# A nanobody against a DUF5615 domain-containing protein

The target is a DUF5615 domain-containing protein from the Terrabacteria group, and the binder is a nanobody; residues are numbered sequentially along each chain.

Target sequence: MKLLLDEMWPPDIAVQLRRHGHDVDAVAARADFRTQPDPVVWAVAQHEARVIVTENVPDFRQMALEYQSQGRVHAGLIFTNNRRHPRHDRRTAGRLVTALLALLASTAVMTGREHWLD

Starting nanobody, the first template: QVKLEESGGGSVQTGGSLRLTCAASGRTSRIQLMGWFRQAPGKEREFVSGIIIPLDKTGYADSVKGRFTISRDNAKNTVDLQMNSLKPEDTAIYYCAANTFLDLEFLERNFSYWGQGTQVTVSS

Structure prediction before any mutation:
Amino acid sequence: MKLLLDEMWPPDIAVQLRRHGHDVDAVAARADFRTQPDPVVWAVAQHEARVIVTENVPDFRQMALEYQSQGRVHAGLIFTNNRRHPRHDRRTAGRLVTALLALLASTAVMTGREHWLD
Amino acid sequence: QVKLEESGGGSVQTGGSLRLTCAASGRTSRIQLMGWFRQAPGKEREFVSGIIIPLDKTGYADSVKGRFTISRDNAKNTVDLQMNSLKPEDTAIYYCAANTFLDLEFLERNFSYWGQGTQVTVSS
Repeated sequence: MKLLLDEMWPPDIAVQLRRHGHDVDAVAARADFRTQPDPVVWAVAQHEARVIVTENVPDFRQMALEYQSQGRVHAGLIFTNNRRHPRHDRRTAGRLVTALLALLASTAVMTGREHWLD
Repeated sequence: QVKLEESGGGSVQTGGSLRLTCAASGRTSRIQLMGWFRQAPGKEREFVSGIIIPLDKTGYADSVKGRFTISRDNAKNTVDLQMNSLKPEDTAIYYCAANTFLDLEFLERNFSYWGQGTQVTVSS
């Protein structure tokens, strides 16, 4: 499973996950993406076969529905919630790394699916 | 859904010019990708030119670079292909194509909505 963290997350999360041997990229770390609209982030994720990690449920869910309505299978979506993973809390990055490592170690299949990160 | 209609095709002599227009109707606000393909008799359909709408980025097949220009009019939901310095090998049916999701490549499979095509004939 390969991940793409959206722009809301600090790029250090991707660095930590890569140190554990996982293929993780971050929109915030890519100069060509920092101000790009969500449809571009979506297209890159599908091209690179990356599961998007995002807090933006409405926009990415709509893009997944469009993909599926045309018989396409997307790489997957991992949704985060600001109530459970508040960005203002200094501990959130470490908790997100721990939760994503647990998911990456699991047998979970994200292709064509949504997953809510606890 | 999205519906596409081409216009502007016709016959022209070598060195001439034509302007094709593709008019989109329906759920046009969801269109992310538009382009032109062409199919000559006995050949496979090939990419000509395209635009990635959120990036306002254009692409061209090598065979048409410098001769063809793609442009978009947001107010009219149209995409135009200005074809200059036309050659006999440009003779084909030209198809407008679009999709409501974005791909970074202008591959035929990345376009789900197609017009009926317009004939372009370039005579010697």

Every structure and binding outcome described here was computed, not measured in a laboratory.

## 1. R30K/E105L

Checked in silico, the R30K/E105L variant looked like a binder downgrade, so the template stayed as it was. In the template, R30 in CDR1 formed a salt bridge with target E66, while E105 in CDR3 had no steady contact with the target. No reliable placement was predicted for either new side chain. Lysine keeps the positive charge of arginine, so loss of charge at position 30 cannot be the explanation. The contacts do not show which change did the harm.

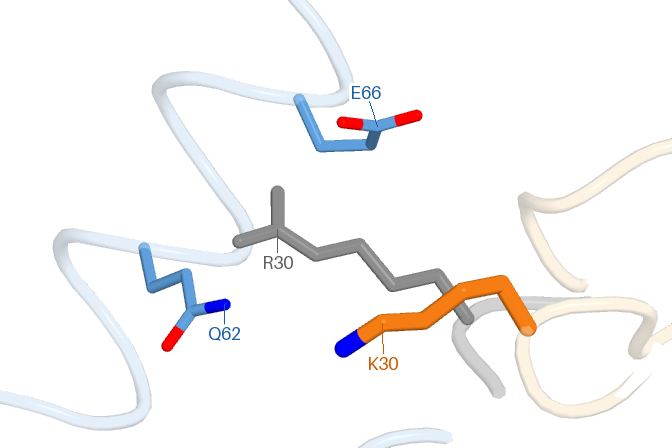
The R30K change near target residues Q62 and E66, with the old side chain in gray, the new one in orange and the target in blue. Dashes in these pictures mark polar contacts in a single prediction; the text goes by what most predictions agree on, which may be fewer bonds.

## 2. T100Y/L102W/E105V

The sequence containing T100Y/L102W/E105V was predicted to bind the target more loosely, and the template was kept. All three positions lie in CDR3. In the template, T100 hydrogen-bonded to target E66 and Q70, L102 packed against target A43, and E105 made no steady contact. The variant's pose was too uncertain to show what replaced these. Two much larger aromatic side chains may have been hard to fit where T100 and L102 had sat, though the three changes cannot be separated.

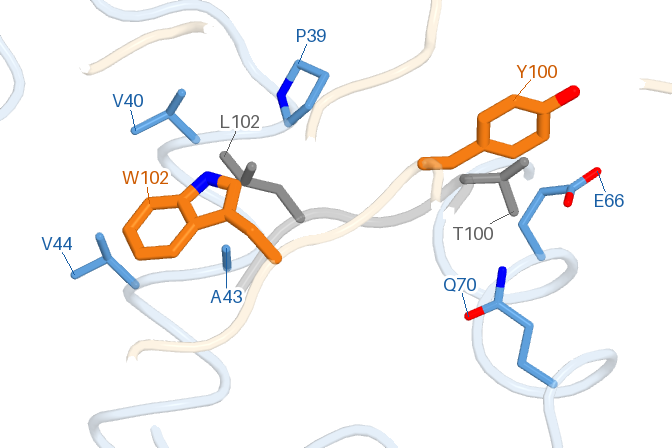
The T100Y and L102W changes near target residues P39, V40, A43, V44, E66 and Q70.

## 3. P54T/F101G/S112K

With P54T/F101G/S112K in the sequence, affinity was expected to be lower, and the template was not replaced. P54 in CDR2 had only slight contact with target P37, P39 and V40. In CDR3, F101 packed against target Y67, Q70 and R72, and S112 hydrogen-bonded to target Q70. The model could not settle on a dependable arrangement for the variant. Glycine has no side chain with which to replace the packing of F101, a likely part of the loss, but the other two changes may also have contributed.

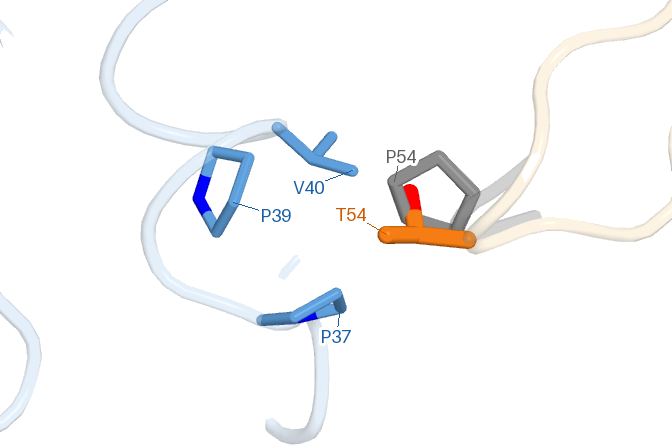
The P54T change near target residues P37, P39 and V40, with the variant laid onto the earlier design's pose.

## 4. L55F/F101Q/L104I

The predicted binding verdict with L55F/F101Q/L104I in the binder was worsened, and the template carried on unchanged. L55 in CDR2 packed against target V40. In CDR3, F101 covered target Y67, Q70 and R72, while L104 packed against target A43 and V44. None of the replacements had a pose firm enough to read contacts from. Glutamine is polar and may have packed less well than phenylalanine, but the combined variant does not isolate that effect.

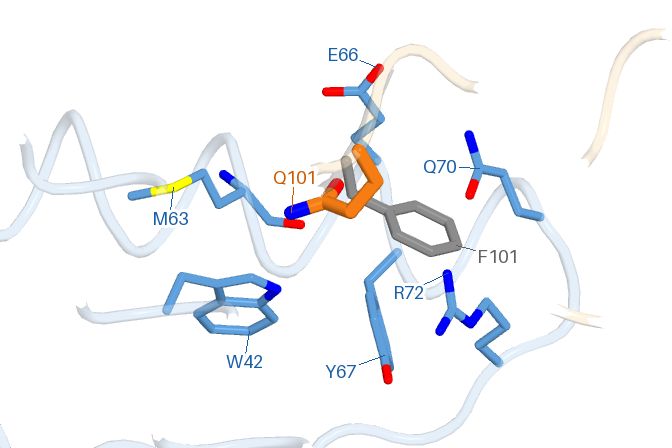
The F101Q change near target residues W42, M63, E66, Y67, Q70 and R72.

## 5. L104A

Checked in silico, the L104A variant looked like a binder downgrade, and the template remained in place. This was a single change, so the predicted loss belongs to position 104. The CDR3 leucine had packed against target A43 and V44, two small nonpolar residues on a helix. No trustworthy pose emerged for A104. The likely reason is size: alanine keeps the nonpolar character but offers much less surface to bury.

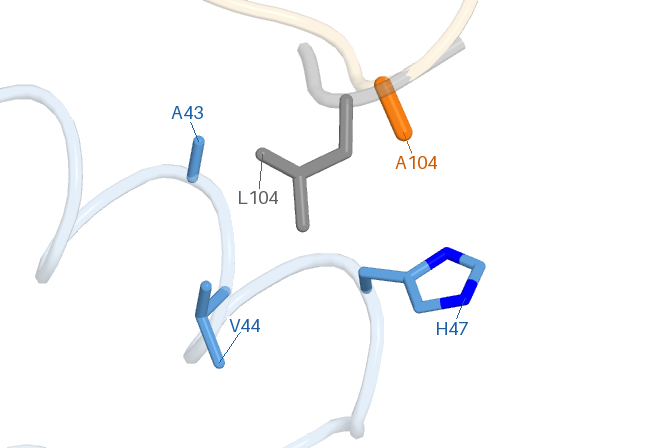
The L104A change near target residues A43, V44 and H47.

## 6. R30N/T100H/F101Y

The sequence containing R30N/T100H/F101Y was predicted to bind the target more loosely, leaving the template as before. In the template, R30 in CDR1 paired with the negative charge of target E66, and T100 in CDR3 hydrogen-bonded to target E66 and Q70. Next to it, F101 packed against target Y67, Q70 and R72. The variant's contacts could not be placed with confidence. Asparagine is neutral and cannot keep the salt bridge, which may have cost something, although the two CDR3 changes are equally open to blame.

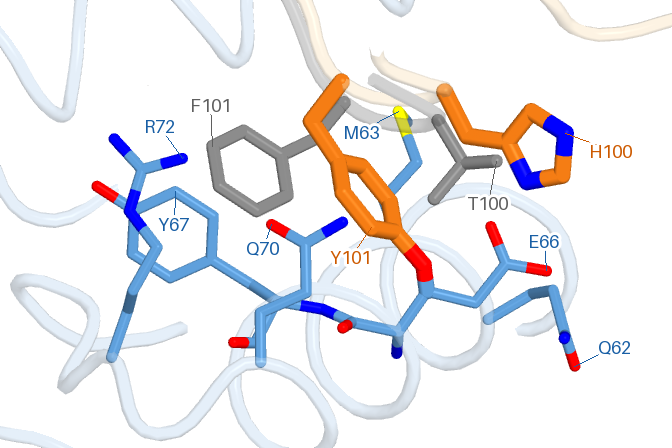
The T100H and F101Y changes near target residues Q62, M63, E66, Y67, Q70 and R72.

## 7. L102Y

With L102Y in the sequence, affinity was expected to be lower, and the template was retained. The change stood alone, so it accounts for the predicted loss. L102, in CDR3, had packed against target A43. The position of Y102 was not predicted reliably, so its own contacts are unknown. Tyrosine is larger than leucine and carries a polar hydroxyl group, and either property may have suited this nonpolar contact poorly.

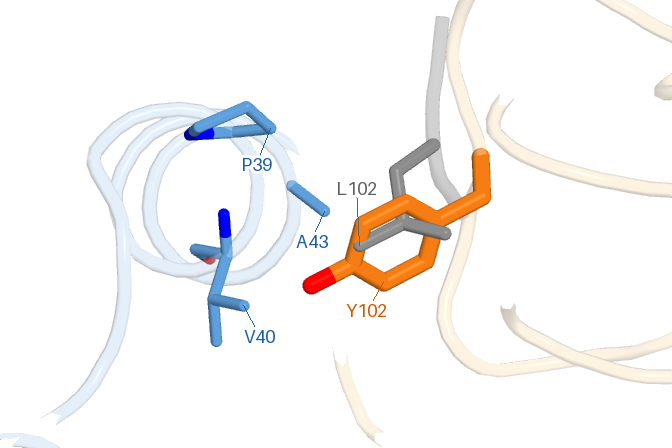
The L102Y change near target residues P39, V40 and A43.

## 8. L55I/F101Y/L104Y

The predicted binding verdict with L55I/F101Y/L104Y in the binder was worsened, and the template was not updated. L55 in CDR2 had packed against target V40, F101 in CDR3 against target Y67, Q70 and R72, and L104 in CDR3 against target A43 and V44. The new arrangement was left unresolved. Tyrosine at 104 brought both bulk and a polar group to a nonpolar contact, a plausible handicap, but its share of the loss cannot be separated from the others.

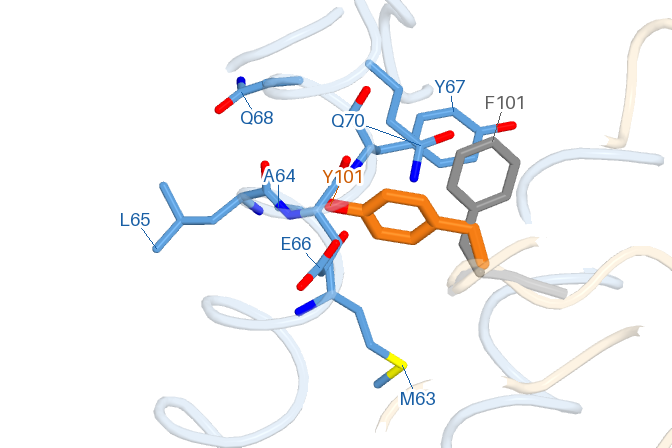
The F101Y change near target residues M63, A64, L65, E66, Y67, Q68 and Q70, with the variant laid onto the earlier design's pose.

## 9. F101I

Checked in silico, the F101I variant looked like a large binder upgrade, and it became the new template. Like F101, the CDR3 residue I101 packed against target Y67, Q70 and R72, but it also reached target E66. Nearby, T100 gained packing against target E66 and L102 against target P39, while the backbone hydrogen bond from R109 to target R72 disappeared. The compact, nonpolar isoleucine probably fitted this patch better than the larger aromatic ring.

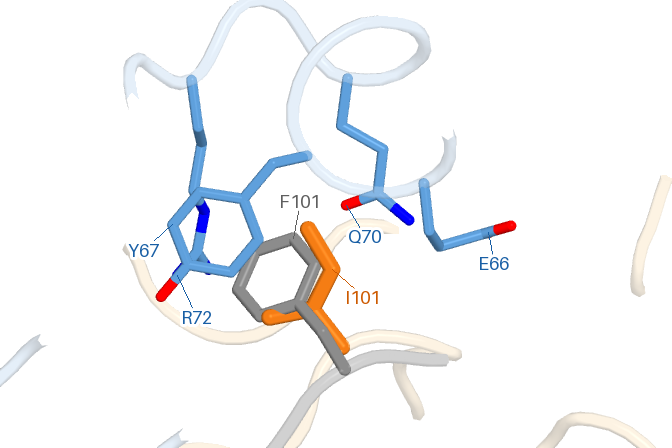
The F101I change near target residues E66, Y67, Q70 and R72.

## 10. R30S/T58I/S112W

The sequence containing R30S/T58I/S112W was predicted to bind the target more tightly, and it was taken forward as the template. S30 in CDR1 no longer had a steady contact, but nearby R27 now formed a salt bridge with target E66. Position 58 in CDR2 had no steady contact before or after. In CDR3, W112 packed against target Q70, where S112 had made a hydrogen bond. The broad tryptophan side chain may have offered more contact surface, though the gain belongs to the three changes together.

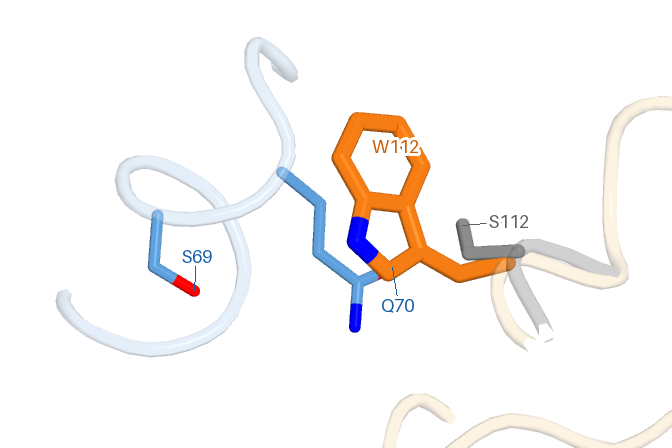
The S112W change near target residues S69 and Q70.

## 11. L33M/I52L

With L33M/I52L in the sequence, affinity was expected to be higher, and this variant became the template. Neither position, 33 in CDR1 or 52 in CDR2, touched the target steadily before or after the change. Elsewhere, L104 gained packing against target H47, while L102 lost its packing against target P39. These modest shifts do not clearly explain the improvement, and the two changes were not tested apart.

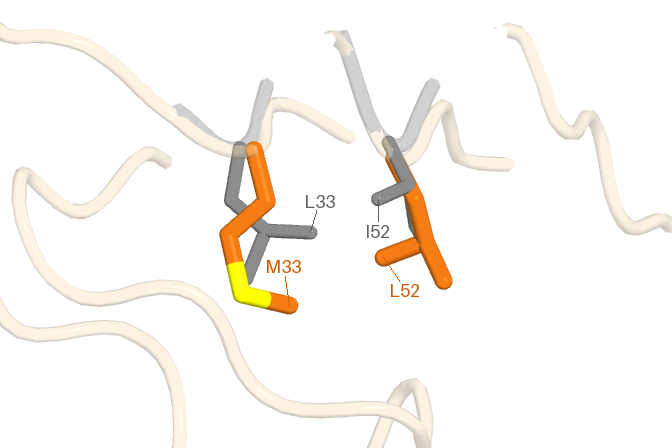
The L33M and I52L changes, with no target residue close enough to be drawn.

## 12. P54R/I101A/L104H

The predicted binding verdict with P54R/I101A/L104H in the binder was much worsened, and the template was kept. P54 in CDR2 had only light contact with target P37 and V40. In CDR3, I101 packed against target E66, Y67, Q70 and R72, and L104 against target A43, V44 and H47. The variant gave no pose that could be relied on. Alanine and histidine probably replaced the nonpolar surface of I101 and L104 poorly, but P54R may also have played a part.

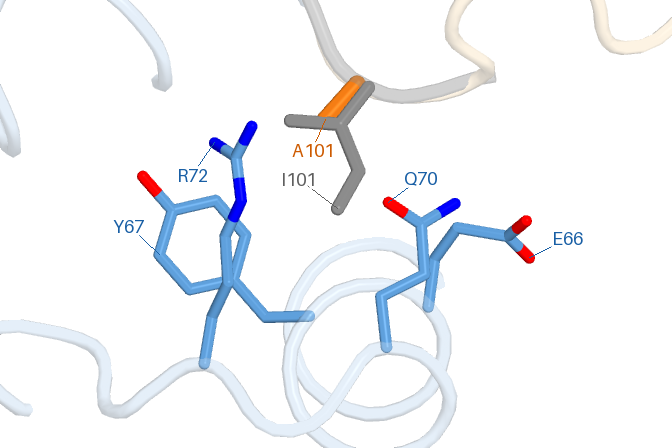
The I101A change near target residues E66, Y67, Q70 and R72, with the variant laid onto the earlier design's pose.

## 13. L104E

Checked in silico, the L104E variant looked like a binder downgrade, so the template stood. Here the single change can be held responsible. L104 had packed against target A43, V44 and H47; E104 kept only faint contact with target V44 and H47. T100 also lost its packing against target E66. A charged side chain is a poor substitute for leucine beside nonpolar A43 and V44, which probably explains much of the loss.

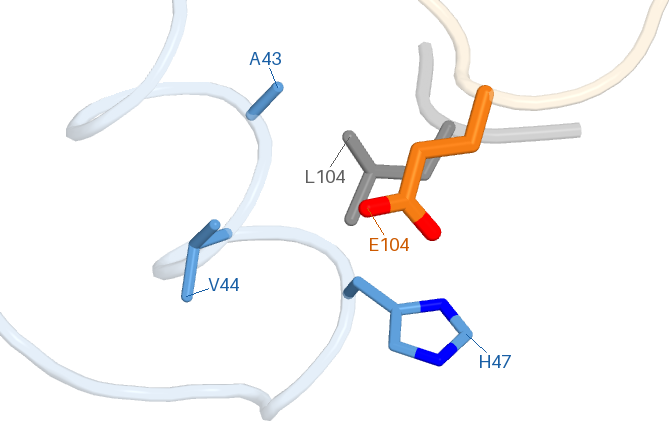
The L104E change near target residues A43, V44 and H47.

## 14. I101Y/D103R/Y113H

The sequence containing I101Y/D103R/Y113H was predicted to bind the target much more loosely, and the template went forward unaltered. All three positions are in CDR3. I101 had packed against target E66, Y67, Q70 and R72, D103 had formed a salt bridge with target R72, and Y113 had lightly touched target Q70. The new contacts could not be assigned. Arginine at 103 would replace attraction to the positively charged R72 with repulsion, a likely contributor, though not an isolated one.

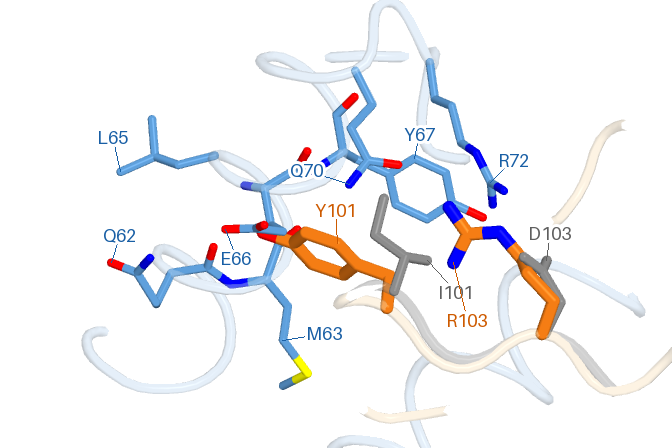
The I101Y and D103R changes near target residues Q62, M63, L65, E66, Y67, Q70 and R72, with the variant laid onto the earlier design's pose.

## 15. D103R/N110R

With D103R/N110R in the sequence, affinity was expected to be far lower, and the template did not change. Both CDR3 positions faced target R72: D103 through a salt bridge, N110 through slight contact. Neither new arginine was placed convincingly. The variant removed a negative charge and added two positive ones near a positive target residue, so repulsion is a reasonable inference. How the loss divided between the two changes is unknown.

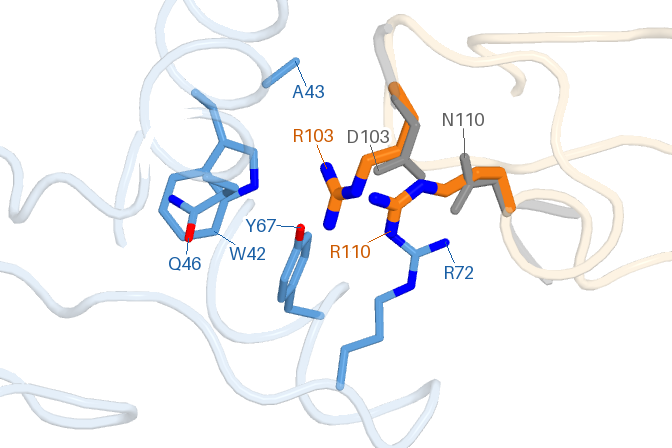
The D103R and N110R changes near target residues W42, A43, Q46, Y67 and R72, with the variant laid onto the earlier design's pose.

## 16. I101Q/L102Y/L104V

The predicted binding verdict with I101Q/L102Y/L104V in the binder was much worsened, and the template was again retained. These three CDR3 residues formed most of the nonpolar contact: I101 with target E66, Y67, Q70 and R72, L102 with target V40 and A43, and L104 with target A43, V44 and H47. No dependable pose replaced it. Two of the changes introduced polar groups, which may have weakened the packing, but the effects remain pooled.

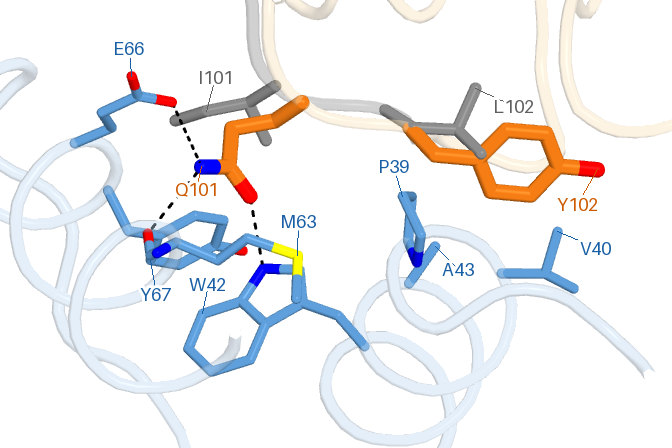
The I101Q and L102Y changes near target residues P39, V40, W42, A43, M63, E66 and Y67.

## 17. I101D/Y113D

Checked in silico, the I101D/Y113D variant looked like a severe binder downgrade, and the template was left intact. I101 in CDR3 had packed against target E66, Y67, Q70 and R72, while Y113 had only brushed target Q70. The model offered no credible position for either aspartate. At 101, a negative charge replaced a nonpolar side chain close to the negative E66, a probable source of trouble, although Y113D was changed at the same time.

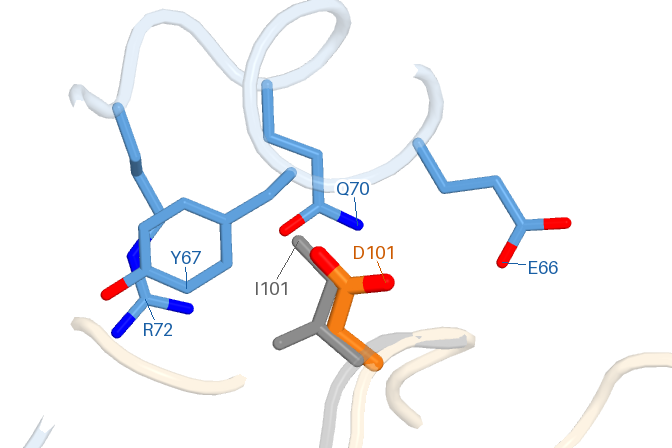
The I101D change near target residues E66, Y67, Q70 and R72.

## The final design

The best design overall was the template formed by L33M/I52L, which also carried F101I and R30S/T58I/S112W. It was predicted to bind far better than the starting nanobody, with moderate confidence in its interface.

Final nanobody: QVKLEESGGGSVQTGGSLRLTCAASGRTSSIQMMGWFRQAPGKEREFVSGILIPLDKIGYADSVKGRFTISRDNAKNTVDLQMNSLKPEDTAIYYCAANTILDLEFLERNFWYWGQGTQVTVSS

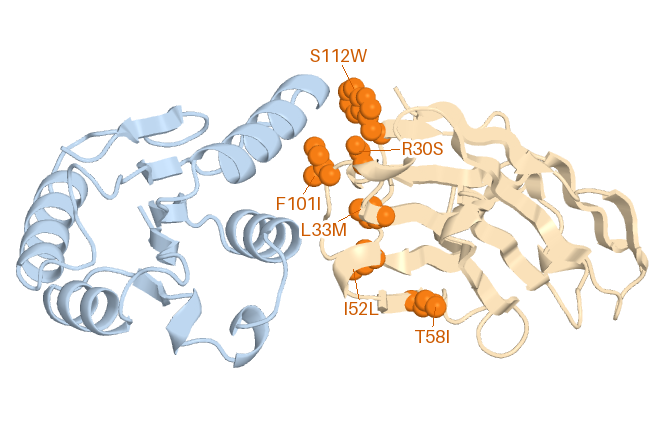
The whole final complex, with the target in pale blue, the binder in pale orange and the side chains that differ from the start as orange spheres.

## What this target wants from a binder

The predictions favor a CDR3 that presents nonpolar side chains to the target's helices, with charges kept for its charged residues. Position 101 carries much of the interface, against target E66, Y67, Q70 and R72. Isoleucine was clearly favored over phenylalanine there; glycine, alanine, glutamine, tyrosine and aspartate appeared only in losing combinations.

Leucine is the best-supported choice at 104, beside target A43, V44 and H47. Alanine and glutamate each lost on their own, and isoleucine, valine, tyrosine and histidine lost in combinations. Leucine also suits 102, near target V40 and A43, where tyrosine lost alone. At 55, leucine packs against target V40; its replacements were tested only alongside other changes.

Charge should complement the target. The predictions favor aspartate at 103, opposite R72, and suggest avoiding arginine there, though that change never stood alone. A positive residue in CDR1 suits E66, and R27 could fill this role once R30 was gone. T100 is worth keeping for its contacts with E66 and Q70, and tryptophan at 112 is a promising partner for Q70, but neither position was tested in isolation. Finally, L33M/I52L is a reminder that residues away from the interface can matter, even when the contacts do not show why.